Interviewer: How does a binder grip a helical surface where greasy side chains lie among charged ones, covering the first kind without stranding the second away from water? That is the problem this nucleotidyltransferase family protein poses for a nanobody.

The target sequence is: MRSELYLAYQKTTKGREMTTEQNNILSYLAVLKPELEKVGVTKLGLFGSYAKGNTHHNSDIDIVYEIDFDRFKNTIGGGFKYLVFFDKLQQQIQQQFNTDVDLCDASSMPLDKKETLLQGAIYV

The starting nanobody is: QVQLQESGGGLVQPGGSLRLSCAASGYTSGTYSMNWVRQAPGEGREWVSGINWDDGSTYYADSVKGRFTIARDNVKNTLYLLMDSLKSDDTAVYYCARVGLDLVTGFLRFYWGQGTQVTVSS

Modelled complex:
Amino acid sequence: MRSELYLAYQKTTKGREMTTEQNNILSYLAVLKPELEKVGVTKLGLFGSYAKGNTHHNSDIDIVYEIDFDRFKNTIGGGFKYLVFFDKLQQQIQQQFNTDVDLCDASSMPLDKKETLLQGAIYV
Amino acid sequence: QVQLQESGGGLVQPGGSLRLSCAASGYTSGTYSMNWVRQAPGEGREWVSGINWDDGSTYYADSVKGRFTIARDNVKNTLYLLMDSLKSDDTAVYYCARVGLDLVTGFLRFYWGQGTQVTVSS
């Protein structure tokens, strides 16, 4: 599947124009992803109202990730170090965008919940 | 403190080529990645390409795969973006970004350059 899929993707993207805010968030996540992969993050994406383009002035930025816990344990450490790491990550993203951020760990999320909660997610 | 300085932008015809450079000053040991991010007029930023500085793994946005090549020179501490087959929608300010994860503290440290303008015009 080559240029026909690319052209269809471009027309769909152009028809639903992504916001400047969406592009800024997704670009930031794409910059983060290789560093987060070093500690076991396997998926990183935007979901919720920001991913759908349906934000209002009180909307949180909803970020989903999946993680290989063995790799995280071997790099950062287990237990409460996991909580401290993602609390710091949340704070850094909140400071970057001056907007409340929710991080969602979907590593153990059942597929049916992923399909409902993470509908429309954009992964980097 | 790390400082990043981009160069090599300019005006080029469609189908043309350019090489962007990003010189890093200061001692740069440890684990980090380097990235190119672009911003077209009136639009948000778009991640273009990245390289893991320690193992050399490279990553590309779908919009530039096969046309752009990210490269590094560890001796000069310089990041490159080789851009071929340039199109008008590649017109943007191109930024160099360094991101490192401090495994002791857990902080992500970001450094951004000032950007260099690339204009693709017939």

Designer: Every structure and outcome here is a computational prediction, judged at the interface, and none is measured. Numbering runs sequentially along each chain, with no antibody scheme. Each trial is compared with the reference, the best design so far.

Interviewer: We begin in the binder's CDR3 loop, with phenylalanine 107 to aspartate. The ring rests against the target's Gln92. What happens?

Designer: The mutation is computed to be strongly favorable, and it becomes part of the reference. Asp107 forms a salt bridge with target Lys88, while binder Leu101 gains packing against target Glu35. A negative charge beside that lysine probably suits the spot better than a ring does.

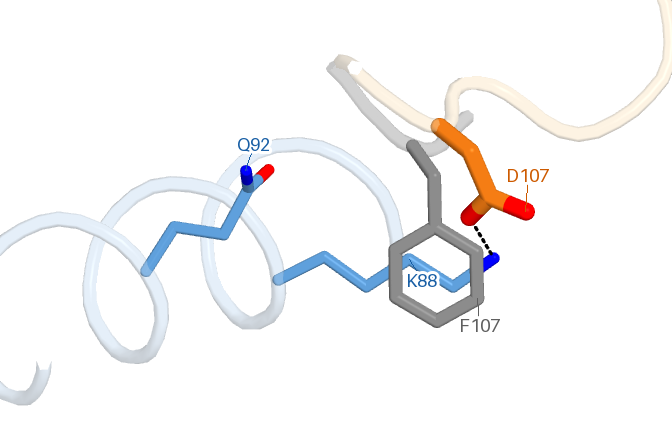
Phenylalanine 107 to aspartate, with the old side chain gray, the new one orange, and target Lys88 and Gln92 blue. Here and below, any dashes link polar atoms that lie close in one sampled model; only those that persist from model to model count as bonds in the text.

Interviewer: Binder Leu101 lies against target Glu35, Val39 and Phe85, with a backbone hydrogen bond to Glu35. What about leucine 101 to arginine?

Designer: That is computed to be strongly unfavorable. No reliable binding arrangement emerges, so I can only infer that a charged group fits badly beside the valine and phenylalanine, despite the nearby glutamate.

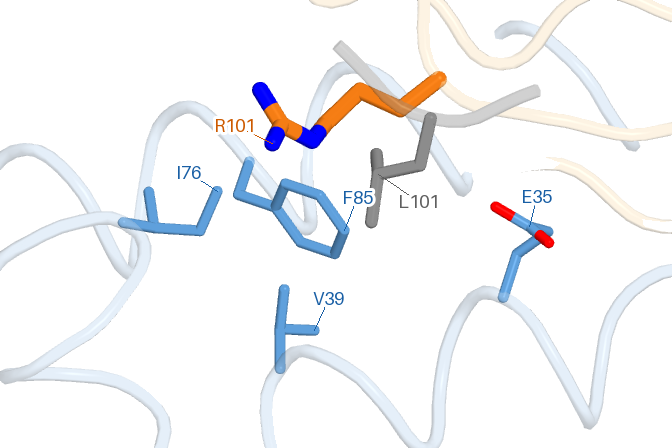
Leucine 101 to arginine, laid onto the earlier design's pose, with target Glu35, Val39, Ile76 and Phe85.

Interviewer: And aspartate 107 to lysine, at the binder's salt bridge to target Lys88?

Designer: Reversing the charge is computed to be highly unfavorable, and the nanobody can no longer be placed with confidence. The likely cause is that an attraction gives way to repulsion between lysines.

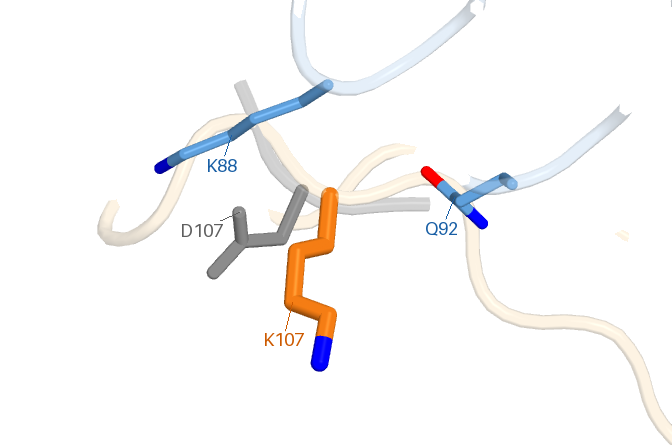
Aspartate 107 to lysine, with target Lys88 and Gln92.

Interviewer: Next is leucine 101 to phenylalanine, again where the binder meets target Glu35, Val39 and Phe85.

Designer: It is computed to be about neutral, so leucine stays. The ring contacts target Glu35, Leu36, Phe85 and Leu89, but gives up Val39 and the backbone hydrogen bond. With some extra packing elsewhere, gains and losses seem to cancel.

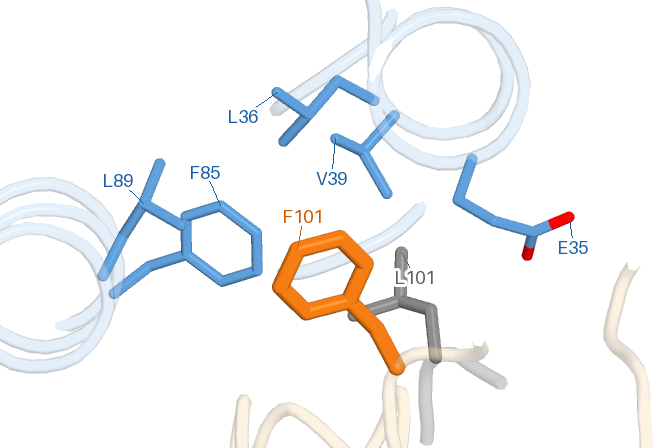
Leucine 101 to phenylalanine, with target Glu35, Leu36, Val39, Phe85 and Leu89.

Interviewer: What does leucine 101 to glycine do against that same target patch?

Designer: It is computed to be unfavorable by a wide margin, and the position of the binder becomes uncertain. Glycine leaves no side chain to cover the hydrophobic surface and makes the loop more flexible. Either could contribute.

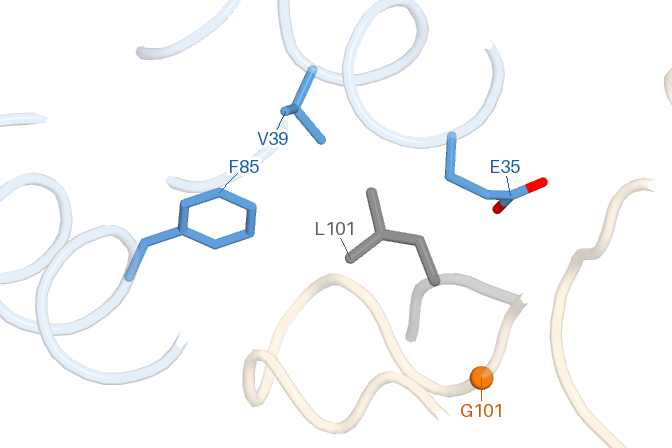
Leucine 101 to glycine, with target Glu35, Val39 and Phe85.

Interviewer: Binder Leu103 only grazes target Val39, Thr75 and Ile76. How does leucine 103 to arginine fare?

Designer: This mutation is computed to be unfavorable. Arginine just brushes target Thr75 and Ile76, while binder Leu101 loses its backbone hydrogen bond to target Glu35 and its packing on Val39. The cost may come from a shift in this version of the loop.

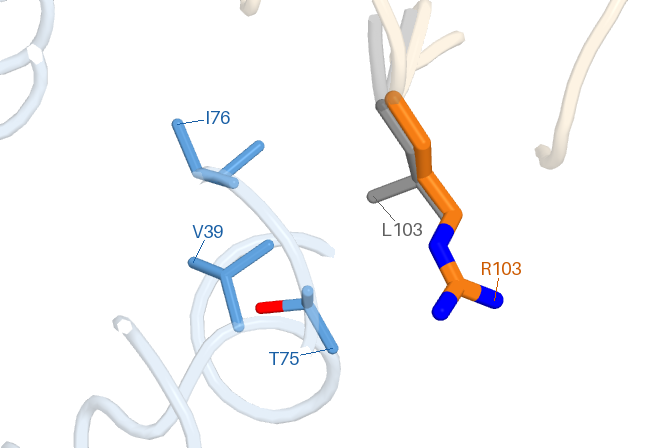
Leucine 103 to arginine, with target Val39, Thr75 and Ile76.

Interviewer: Now valine 99 to arginine. This CDR3 valine sits against target Val31 and Glu35.

Designer: The swap is computed to be very unfavorable, and it yields no trustworthy complex. Valine is compact, and there is probably too little room here for a long side chain that needs water or polar partners around its tip.

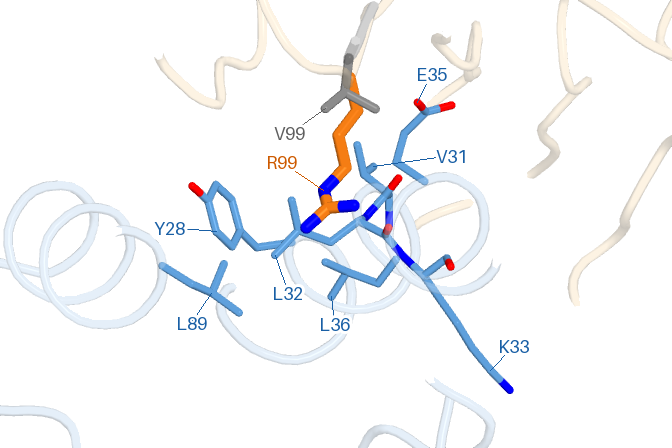
Valine 99 to arginine, laid onto the earlier design's pose, with target residues including Val31, Leu32 and Glu35.

Interviewer: Further along CDR3, Phe110 covers target Tyr28, Val31 and Leu32. What follows from phenylalanine 110 to histidine?

Designer: Histidine is computed to be unfavorable. It hydrogen bonds to target Tyr28 and Gln92 and still leans on Tyr28, but lets go of Val31 and Leu32. The new polar bonds apparently do not repay the lost hydrophobic contact.

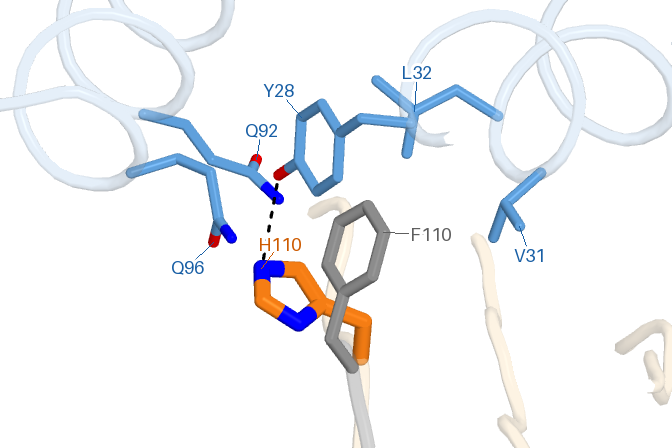
Phenylalanine 110 to histidine, with target Tyr28, Val31, Leu32, Gln92 and Gln96.

Interviewer: Binder Gly106 makes only glancing contact with target Ile76 and Phe85. What about glycine 106 to phenylalanine?

Designer: That is computed to be favorable, and Phe106 joins Asp107 in the reference. It nestles against target Ile76, Val84, Phe85 and Lys88, with a backbone hydrogen bond to Gln92. Binder Leu103 also settles onto target Thr75 and Ile76, though binder Leu101 leaves target Val39. The ring probably helps by burying hydrophobic surface that glycine leaves open.

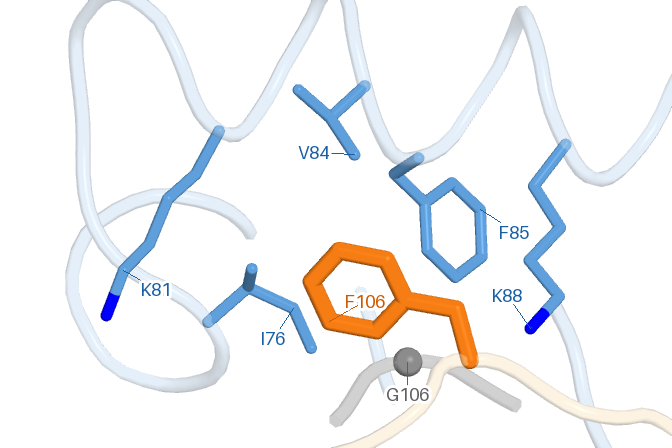
Glycine 106 to phenylalanine, with target Ile76, Lys81, Val84, Phe85 and Lys88.

Interviewer: With binder Leu103 now against target Thr75 and Ile76, what does leucine 103 to tyrosine do?

Designer: The effect is computed to be roughly neutral, and the reference stands. Tyrosine contacts target Val39 and Ile76. Binder Leu101 regains target Val39 but loses its hold on Glu35, which looks like an even trade.

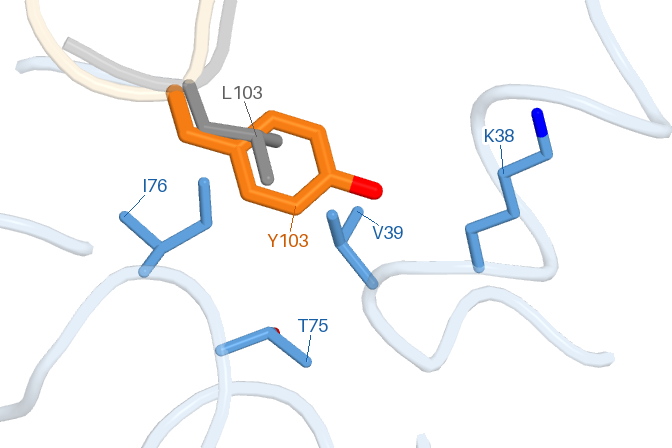
Leucine 103 to tyrosine, with target Lys38, Val39, Thr75 and Ile76.

Interviewer: Then leucine 101 to aspartate. In this reference the leucine touches target Glu35 and Phe85 and keeps its backbone hydrogen bond to Glu35.

Designer: Aspartate is computed to be strongly unfavorable, with no dependable placement of the binder. It would put a negative charge beside a glutamate and an aromatic ring, so repulsion and the cost of shedding water are both plausible reasons.

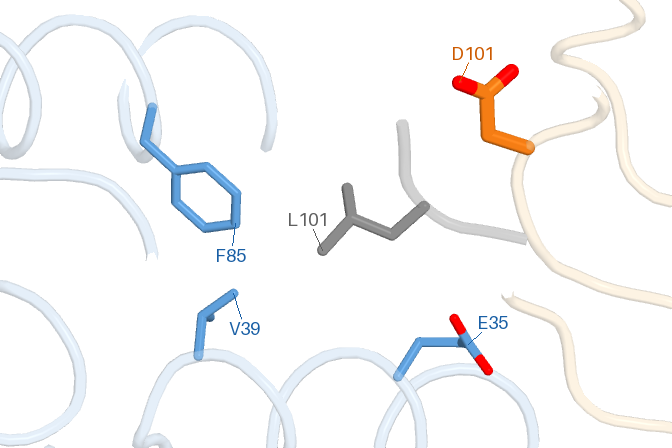
Leucine 101 to aspartate, laid onto the earlier design's pose, with target Glu35, Val39 and Phe85.

Interviewer: Binder Leu108 presses against target Leu32 and Gln92, with a backbone hydrogen bond to the latter. How about leucine 108 to glycine?

Designer: Removing that side chain is computed to be highly unfavorable. The prediction settles on no convincing complex. Glycine could in principle keep a backbone bond, so the loss more likely reflects missing packing or a looser loop.

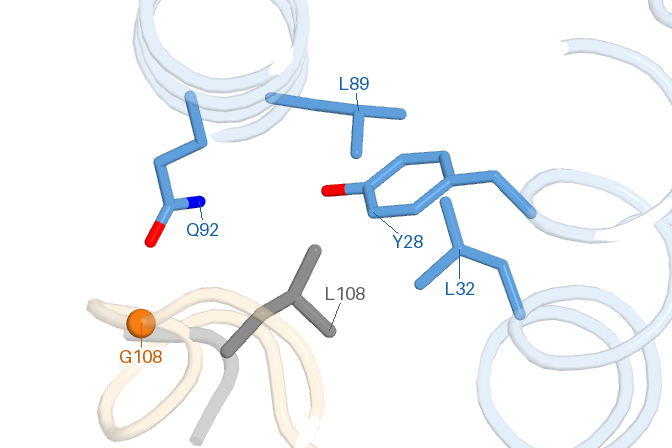
Leucine 108 to glycine, laid onto the earlier design's pose, with target Tyr28, Leu32, Leu89 and Gln92.

Interviewer: Aspartate 107 to phenylalanine restores the binder's starting residue, in place of the partner for target Lys88. What happens with Phe106 next door?

Designer: The reversal is computed to be strongly unfavorable, and the binding geometry becomes uncertain. Phenylalanine cannot form the salt bridge, and the neighboring ring does not appear to make up for it.

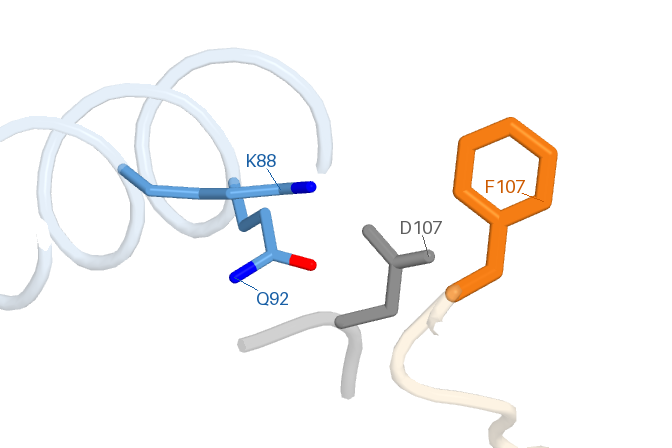
Aspartate 107 to phenylalanine, laid onto the earlier design's pose, with target Lys88 and Gln92.

Interviewer: What of leucine 101 to tryptophan, at the binder's contact with target Glu35 and Phe85?

Designer: It is computed to be very unfavorable. Tryptophan keeps Phe85 but loses Glu35, and binder Leu103 comes away from target Thr75 and Ile76, although binder Phe106 picks up target Lys81. Since phenylalanine is tolerated here in an earlier reference, the larger double ring may be more than the loop can accommodate.

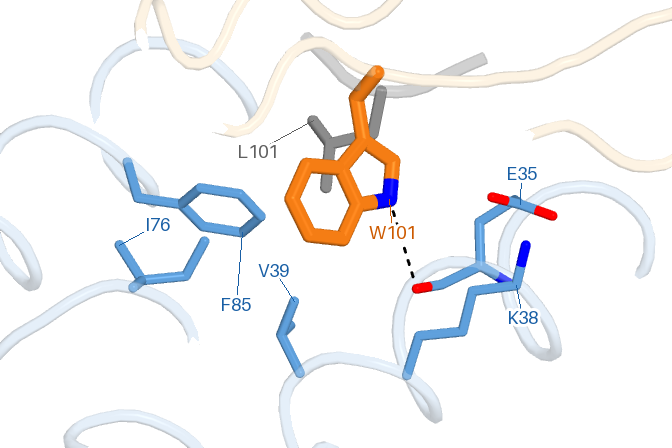
Leucine 101 to tryptophan, with target Glu35, Lys38, Val39, Ile76 and Phe85.

Interviewer: Leucine 103 to arginine comes up again, this time with the leucine resting on target Thr75 and Ile76.

Designer: Here it is computed to be about neutral, and it is not kept. Arginine lies against target Ile76. Binder Tyr32 gains a backbone hydrogen bond to target Lys38, as in the earlier trial, and binder Leu101 trades packing on target Glu35 for Val39. This time Leu101 keeps its backbone bond, which may explain the milder result.

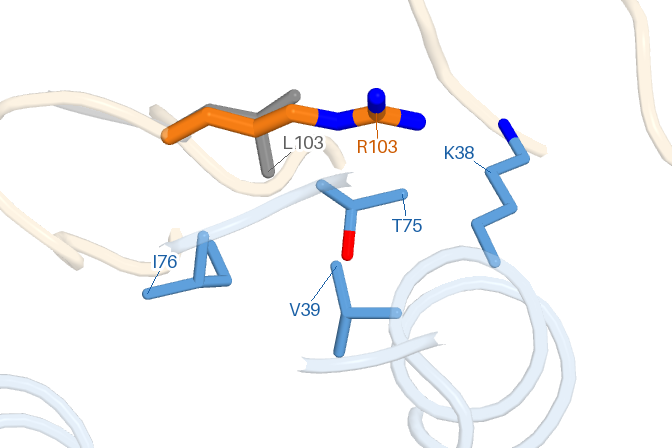
Leucine 103 to arginine, with target Lys38, Val39, Thr75 and Ile76.

Interviewer: In CDR2, Asp54 forms a salt bridge with target Lys38. What does aspartate 54 to lysine do?

Designer: That mutation is computed to be unfavorable. The new lysine finds no lasting contact with the target, presumably because it faces a charge of its own sign.

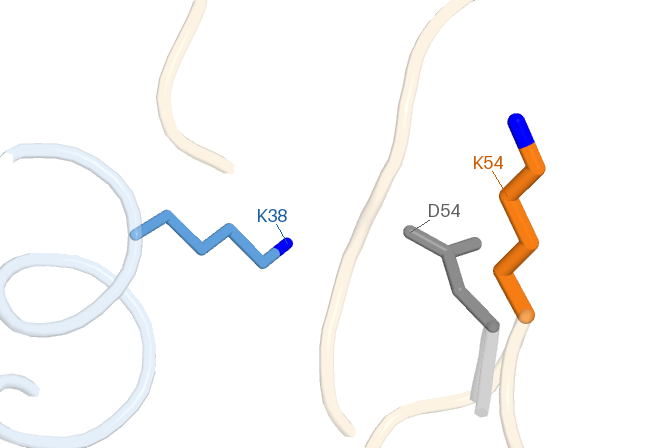
Aspartate 54 to lysine, with target Lys38.

Interviewer: And threonine 31 to alanine, in CDR1? The threonine only skims target Glu35 and Lys38.

Designer: It is computed to be essentially neutral, so threonine remains. Alanine skims the same residues. The salt bridge from binder Asp54 to target Lys38 disappears without evident cost, so the penalty for lysine at binder position 54 may owe more to repulsion than to the missing bridge.

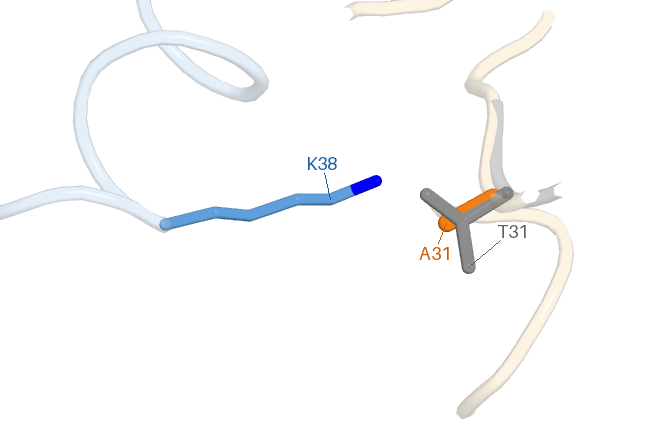
Threonine 31 to alanine, with target Lys38.

Interviewer: What about phenylalanine 110 to proline, where the binder covers target Tyr28, Val31 and Leu32?

Designer: Proline is computed to be favorable and enters the reference. It covers those same residues. Binder Leu108 gains packing on target Glu35 and Leu36, and binder Arg109 on target Gln92, while binder Leu101 loses target Glu35 and binder Leu103 loses target Thr75. Unlike histidine, proline keeps the contact nonpolar, and its constrained backbone may seat the neighboring residues better.

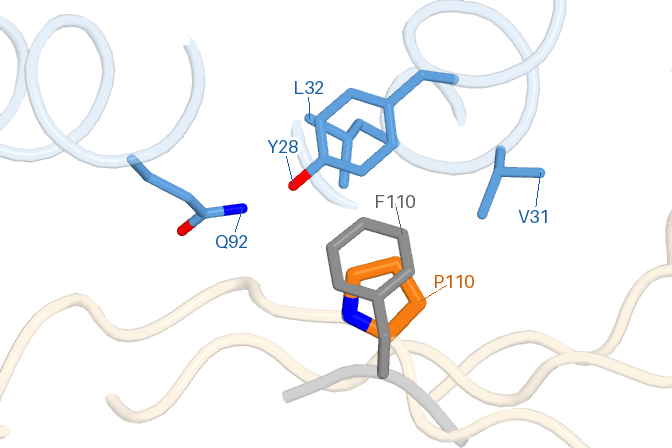
Phenylalanine 110 to proline, with target Tyr28, Val31, Leu32 and Gln92.

Interviewer: Which design is best overall?

Designer: The one carrying Phe106, Asp107 and Pro110. It is computed to be far more favorable than the start, and its interface is predicted with confidence.

Its sequence is: QVQLQESGGGLVQPGGSLRLSCAASGYTSGTYSMNWVRQAPGEGREWVSGINWDDGSTYYADSVKGRFTIARDNVKNTLYLLMDSLKSDDTAVYYCARVGLDLVTFDLRPYWGQGTQVTVSS

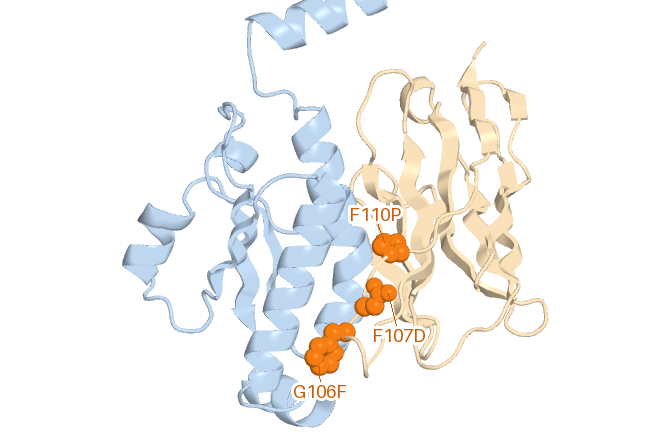
The whole final complex, with the target pale blue, the binder pale orange, and side chains that differ from the start as orange spheres.

Interviewer: So what does this target want from a binder?

Designer: The predictions favor a largely hydrophobic CDR3 spread across the helices. That means an aromatic ring at 106 against target Ile76, Val84 and Phe85, leucine or phenylalanine at 101 on target Phe85, and leucine at 108 on target Leu32. They also favor compact valine at 99 and a nonpolar residue at 110, with proline the best of those tried. Around this core, binder Ser33 hydrogen bonds to target Glu35, and binder Asn35, Arg45 and Trp47 line the target helix from Asn24 to Val31, though no trial tests them.

Near the target's lysines, the predictions favor aspartate at binder positions 107 and 54, although the bridge from 107 to target Lys88 is not among the final model's contacts. Binder positions 31 and 103 look more forgiving, the latter depending on its neighbors. What the predictions disfavor in the binder is lysine at 54 or 107, arginine at 99, a charge or tryptophan at 101, histidine at 110, and glycine in place of the leucines at 101 and 108.